# Side-chain preferences of a nanobody modelled against a bacterial DUF6678 family protein

Target, a bacterial DUF6678 family protein: METLTLRRYQTDILRNSWICIIFCDPKQNMADLVSRNKARKISNQRNLVALANDTKWKEFFSETKQQGIWLEFKFIDVAEPTKSTQSWVPTGYYIESMEFAPELFVFIEWVRSDDKTLLEIAERIGLVFLSSDKKVTVYGYK

Starting nanobody: EVQLVESGGGVVQPGGSLRLSCVASRILVSEHLMAWYRQTPGNQRDWLATIRSDGRTGYADSVKGRFTVSRDNAKNTVYLQMNSLRPEDTALYYCRDRSTGYWGQGTLVTVSS

Backbone model:
């Protein structure tokens, strides 16, 4: 597309400016900020304590994906957890699936599995978890 | 103590097939999350396939379409059917009960012309 005739400035001083303009999207940053504020309000109303951050969740989902783990997701603004699924995919700071609408990591109240491998991963990363006879639950909030 | 005994490994030519077996004791494979892994020298054990108590299965991308996990509850045995084998499938193959964390001793598969 010739929309970017300004991008065709060869060797001009503004080339770095155009790279920043293309990669810096203030509408996306504002939408994320609004969503994060919503999560903070909900967690405060429910007297929940945040126990995980985006970095820990990103590392957690990278490792759990490599192990093929089925997860149930509970979100702080949804009453019922999702059905257990393997179709989840982390993208940036969102979790996506064919089983539920995409959500920011900051909305994850907990994830749960009958796969005890989840415990090994959560312990290594330093996430808060509880283990029962049949399930391991890893908390974003408690 | 859970015991998992793998068998069925051997030497096969590229493009060939093998079926691995994992016989379990002290657990019921119908009630546990059972998985197959493999390990090449100098590397960590890689997850390959899982079969859940409800019968749903999952596969690593590297083997999807070529490997099939199944089970026979009456024999308390989990299987890995391996088709279209390649030299890079050469590894020590392990059965794991992911509900308890126990591993089998492994069975060697060599794919070589």
């Amino acid at each position: 597309m010739e929309t970017l005739t300004l991008r065709r400035y060869q060797t001009d001083i503004l080339r770095n400016s155009w790279i920043c303009i293309i990669f810096c999207d203030p509408k996306q940053n504002m939408a994320d900020l609004v969503s994060r504020n919503k999560a903070r309000k909900i967690s405060n109303q429910r007297n929940l304590v945040a126990l995980a951050n985006d970095t820990k969740w990103k590392e957690f989902f990278s490792e759990t994906k490599q192990q093929g783990i089925w997860l149930e997701f509970k979100f702080i603004d949804v009453a019922e957890p999702t059905k257990s699924t393997q179709s989840w995919v982390p993208t940036g700071y969102y979790i996506e699936s064919m089983e539920f609408a995409p959500e920011l990591f900051v909305f994850i109240e907990w994830v749960r599995s009958d796969d005890k491998t989840l415990l090994e991963i959560a312990e290594r990363i330093g996430l808060v978890f509880l283990s029962s006879d049949k399930k391991v639950t890893v908390y974003g909030y408690k | 103590e859970v015991q998992l005994v793998e068998s069925g490994g051997g030497v096969v030519q590229p493009g060939g097939s093998l079926r691995l077996s994992c016989v379990a004791s002290r657990i019921l494979v119908s009630e546990h999350l059972m998985a197959w892994y493999r390990q090449t020298p100098g590397n960590q054990r890689d997850w390959l396939a899982t079969i859940r108590s409800d019968g749903r299965t999952g596969y690593a991308d590297s083997v999807k379409g070529r490997f099939t996990v199944s089970r026979d509850n009456a024999k308390n045995t989990v299987y890995l059917q391996m088709n279209s084998l390649r030299p890079e499938d050469t590894a020590l193959y392990y059965c794991r009960d992911r509900s308890t964390g126990y591993w089998g001793q492994g069975t060697l598969v060599t794919v070589s012309s």

The site comprises two helical stretches of the target, Lys65 to Gln67 and Lys116 to Glu120, and loop residues including Gly68, Trp70, Gln86, Asp114 and Asp115. Nanobody numbering is sequential along the chain. Every structure here is computed, and every binding outcome is inferred from those structures without measurement.

## The surface around target Asp115

For Leu33Asn, in the binder's CDR1, predicted binding is lower than for the starting design, which remains the running best. Leu33 rests against target Asp115, whereas the asparagine variant has no reliable pose. This suggests that the position needs nonpolar packing, even beside an acidic residue.

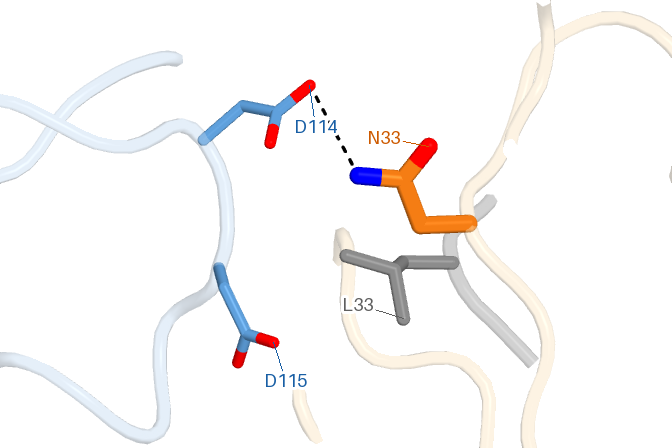
Leu33Asn beside target Asp114 and Asp115, with the old side chain gray, the new one orange and target residues blue. Each close-up shows one of several predicted models, with close polar atoms joined by dashes; the text goes by what most predictions agree on, which may be fewer bonds.

Once Arg52Ile, Arg56Val and Arg98Tyr are introduced, the modelled interaction weakens sharply. Binder Arg52 and Arg56 both lie on target Trp70, with Arg52 also pairing with Asp114 and Arg56 hydrogen-bonding to the Ser84 backbone. Binder Arg98, in CDR3, forms a salt bridge with Asp115 and hydrogen bonds with Thr117 and the backbones of Gln67 and Lys116. The variant cannot be placed confidently, and the loss cannot be assigned to one edit.

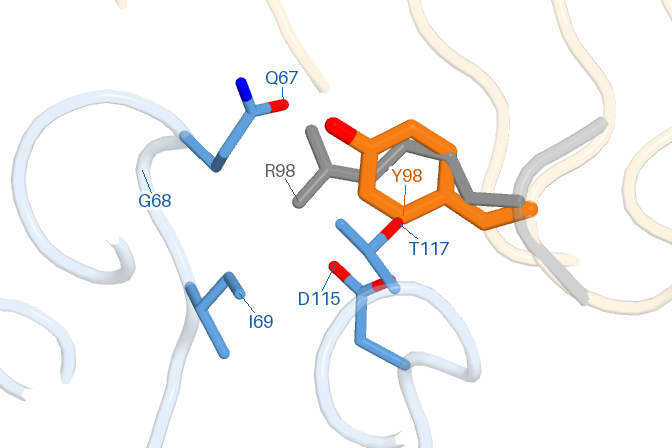
Arg98Tyr, overlaid on the earlier pose, with target Gln67, Gly68, Ile69, Asp115 and Thr117.

In the presence of Arg56Pro, Thr57Val and Arg98Ile, computed binding appears greatly diminished. No dependable pose emerges. Binder Thr57 only grazes target Trp70, so likelier causes are the charge lost opposite Asp115 or proline's constraint on the CDR2 backbone.

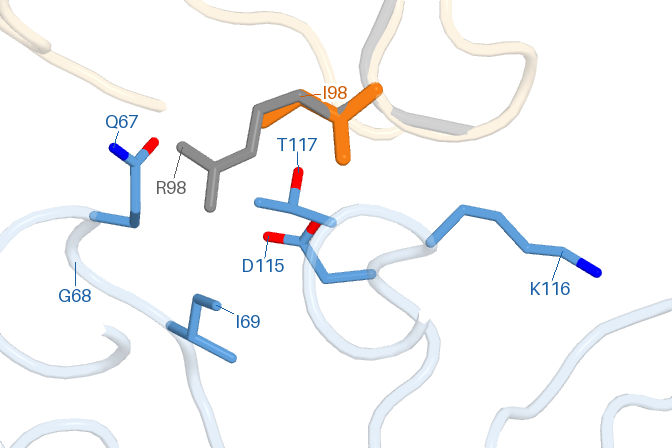
Arg98Ile, overlaid on the earlier pose, with target Gln67 to Ile69 and Asp115 to Thr117.

With Arg52Val, Arg98Ser and Ser99Gln, interaction is predicted to be strongly disfavoured. Binder Ser99 has little contact with target Lys116, but the other edits remove the salt bridges to Asp114 and Asp115. The complex again fails to settle, consistent with a need for positive charge at position 98.

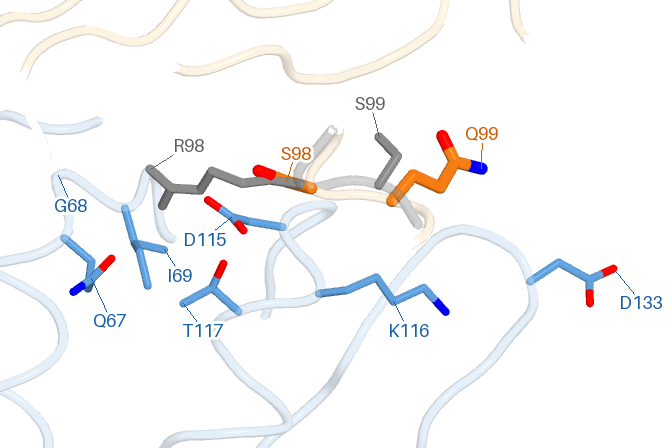
Arg98Ser and Ser99Gln, overlaid on the earlier pose, with target Gln67 to Ile69, Asp115 to Thr117 and Asp133.

For Leu33Ile, Gly58Ala and Arg98Lys, predicted binding is higher, and this variant becomes the running best. Binder Ile33 packs against target Asp114 as well as Asp115, and Ala58 meets Trp70, which glycine only brushed. Lys98 keeps the Asp115 salt bridge and the backbone bonds, while the Thr117 hydrogen bond passes to binder Arg96. Binder Arg56 loses its bond to Ser84. Fuller packing may explain the gain, although no edit is isolated.

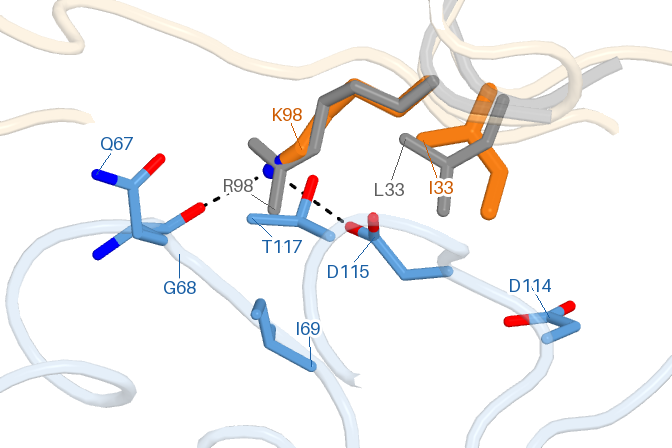
Arg98Lys and Leu33Ile with target Gln67 to Ile69, Asp114, Asp115 and Thr117.

Once Ile33Asn, Thr57Ile and Lys98Arg are introduced, the modelled interaction weakens markedly. No trustworthy pose remains. Arginine has already served at position 98 and position 57 is peripheral, so suspicion falls on Asn33, which was unfavourable alone and replaces the isoleucine lying on target Asp114 and Asp115.

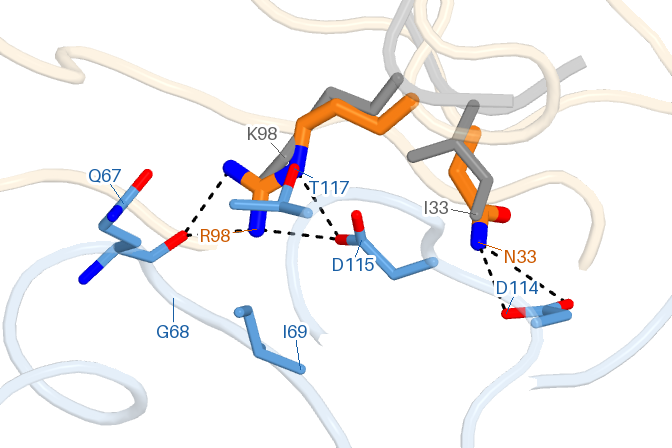
Lys98Arg and Ile33Asn with target Gln67 to Ile69, Asp114, Asp115 and Thr117.

## The Trp70 face and its neighbours

In the presence of Arg52Ile, Thr57Ile and Lys98Arg, computed binding appears enhanced, and all three edits enter the running best. Binder Ile52 gives up the salt bridge to target Asp114 but still packs on Trp70, whose indole ring suits an aliphatic partner. Ile57 remains marginal, and Arg98 reproduces the lysine's contacts. Binder Trp47 gains a hydrogen bond to the Gln67 backbone, and Arg56 recovers its bond to Ser84. The Asp114 salt bridge therefore seems dispensable, and Asn33 looks still more likely to have undermined the preceding variant.

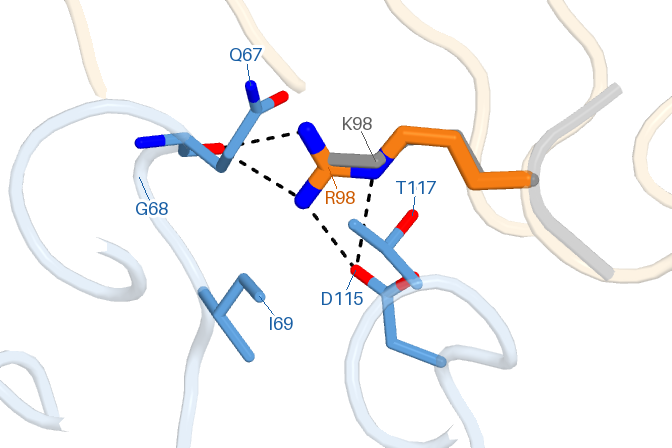
Lys98Arg with target Gln67 to Ile69, Asp115 and Thr117.

With Arg96Gly, Arg98Lys and Ser99Val, interaction is predicted to be heavily disfavoured. The binder's placement becomes uncertain. Because Lys98 was accommodated earlier and Ser99 hardly reaches the target, the probable cause is removal of the salt bridge between binder Arg96 and target Glu120.

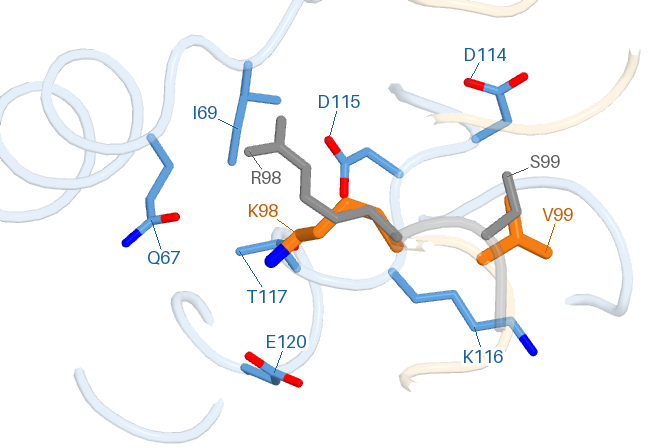
Arg98Lys and Ser99Val, overlaid on the earlier pose, with target Gln67, Ile69, Asp114 to Thr117 and Glu120.

For Ile33Phe, Ile52Arg and Ala58Pro, predicted binding is much lower. Binder Phe33 still contacts target Asp114 and Asp115, and Arg52 restores its salt bridge, but Pro58 only skims Trp70. Binder Trp47 and Arg56 lose their bonds to the target backbone, and Arg98 stops packing on Asp115, though it regains the Thr117 bond. Since Arg52 was tolerated before, the bulky phenylalanine or rigid proline may be shifting the binder.

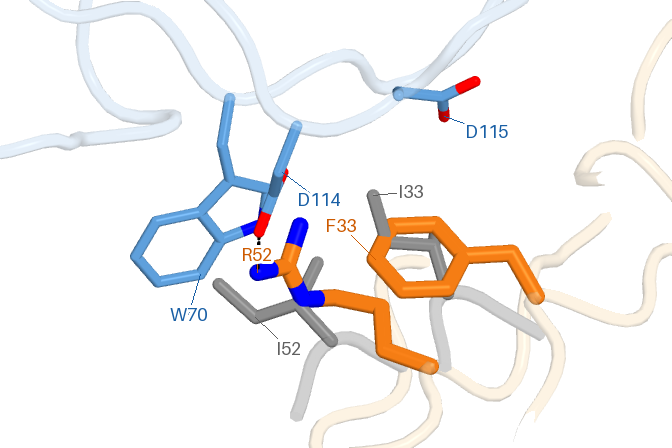
Ile33Phe and Ile52Arg with target Trp70, Asp114 and Asp115.

Once Arg56Asp is introduced, the modelled interaction strengthens, giving a new running best. Binder Asp56 stays against target Trp70 without the bond to Ser84, while binder Thr50 gains hydrogen bonds to the backbones of Gln67 and Gly68. The shorter side chain may let CDR2 sit closer, though the contacts do not establish whether the reversed charge matters.

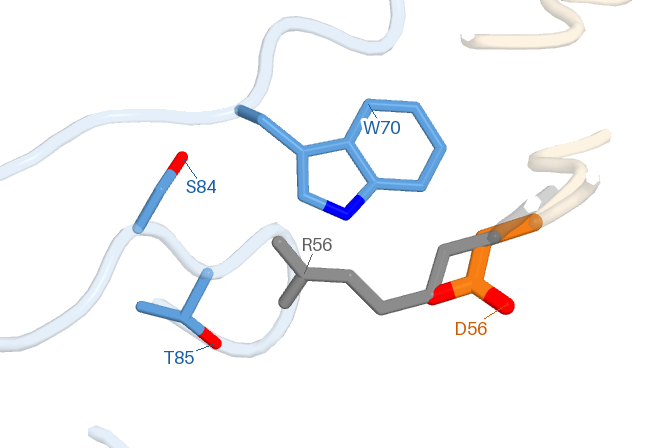
Arg56Asp with target Trp70, Ser84 and Thr85.

In the presence of Ile52Leu, Asp56Tyr and Arg98Leu, computed binding appears severely diminished. No convincing pose is found. Two residues facing target Trp70 change shape, and leucine at binder position 98 cannot pair with Asp115, so either region could be responsible.

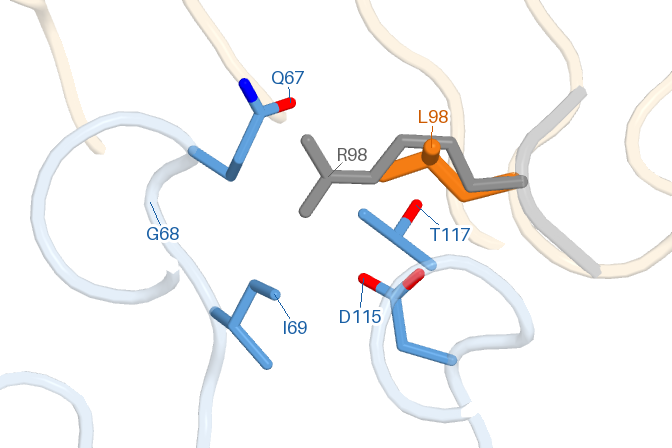
Arg98Leu, overlaid on the earlier pose, with target Gln67 to Ile69, Asp115 and Thr117.

With Arg96Tyr, Arg98Val and Ser99Gln, interaction is expected to be strongly disfavoured. These edits remove the CDR3 charges that pair with target Glu120 and Asp115, and the pose is unresolved even though CDR2 is unchanged. Packing on Trp70 apparently cannot compensate.

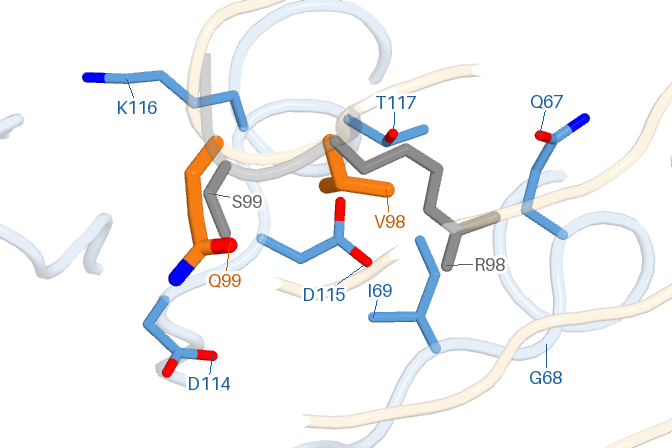
Arg98Val and Ser99Gln, overlaid on the earlier pose, with target Gln67 to Ile69 and Asp114 to Thr117.

For Ile52Gln, predicted binding is far lower. Glutamine still touches target Trp70, but binder Thr50 and Ala58 no longer pack on the ring, and Thr50 loses its bond to Gly68. Glutamine offers neither isoleucine's compact nonpolar shape nor arginine's salt bridge, which may leave its neighbours poorly seated.

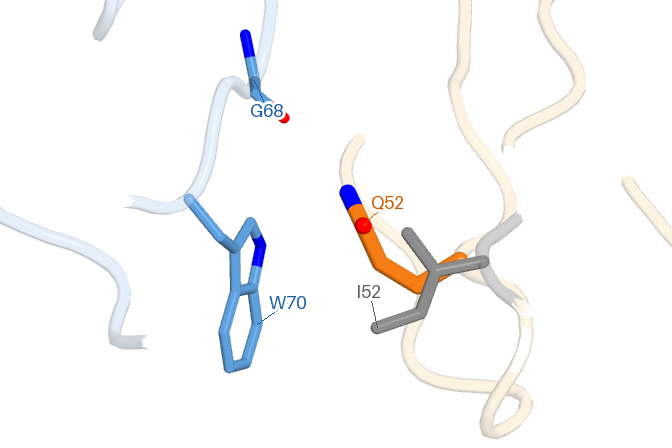
Ile52Gln with target Gly68 and Trp70.

Once Ile52Met is introduced, the modelled interaction weakens, though less than with glutamine. Methionine keeps the contact with target Trp70, but the bond from binder Thr50 to Gly68 again disappears. Hydrophobicity alone seems insufficient, and isoleucine's branched shape may position CDR2 better.

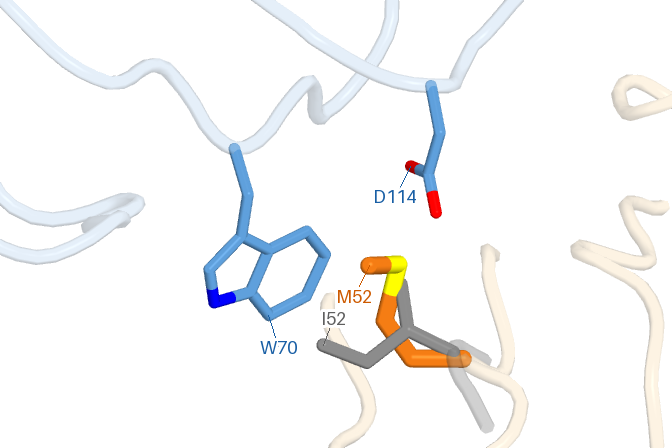
Ile52Met with target Trp70 and Asp114.

## The Glu120 edge

In the presence of Ile57Ala, Arg96Asn and Ser99Thr, computed binding appears greatly diminished. Binder positions 57 and 99 remain as marginal as before, whereas Asn96 loses the salt bridge to target Glu120 and finds no stable replacement. With Arg98 intact, this is the clearest indication that Arg96 matters, although it is not changed alone.

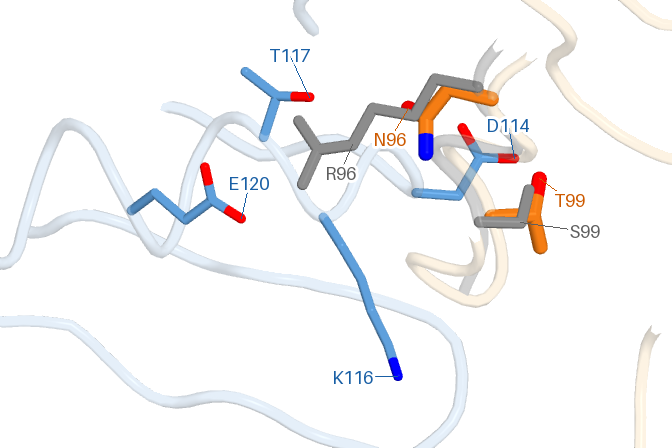
Ser99Thr and Arg96Asn with target Asp114, Lys116, Thr117 and Glu120.

## The interface as a whole

The best design overall carries Leu33Ile, Arg52Ile, Arg56Asp, Thr57Ile and Gly58Ala, with arginine restored at position 98. It is predicted to bind far better than the starting nanobody, and its interface is modelled with moderate confidence.

Final sequence: EVQLVESGGGVVQPGGSLRLSCVASRILVSEHIMAWYRQTPGNQRDWLATIISDGDIAYADSVKGRFTVSRDNAKNTVYLQMNSLRPEDTALYYCRDRSTGYWGQGTLVTVSS

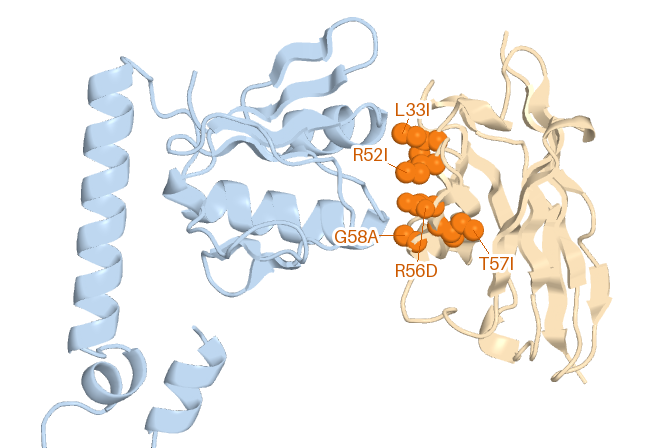
The final complex, with the target pale blue, the binder pale orange and side chains that differ from the start as orange spheres.

The predictions favour positive charges in CDR3 opposite the target's acidic residues: arginine at binder position 96 for Glu120, and arginine or lysine at 98 for Asp115. They also favour an aliphatic residue such as isoleucine at 33, against Asp114 and Asp115. Over target Trp70, the preferred set is compact, with Ile52, Asp56 and Ala58 alongside Thr50, which bonds to the backbone of Gln67 and Gly68. Framework Tyr37 and Trp47 also engage Gln67 but are never varied, while positions 57 and 99 make little contact.

The models argue against asparagine at 33 and glutamine or methionine at 52. On the weaker evidence of combined edits, they also argue against uncharged residues at 96 or 98, phenylalanine at 33 and proline in CDR2.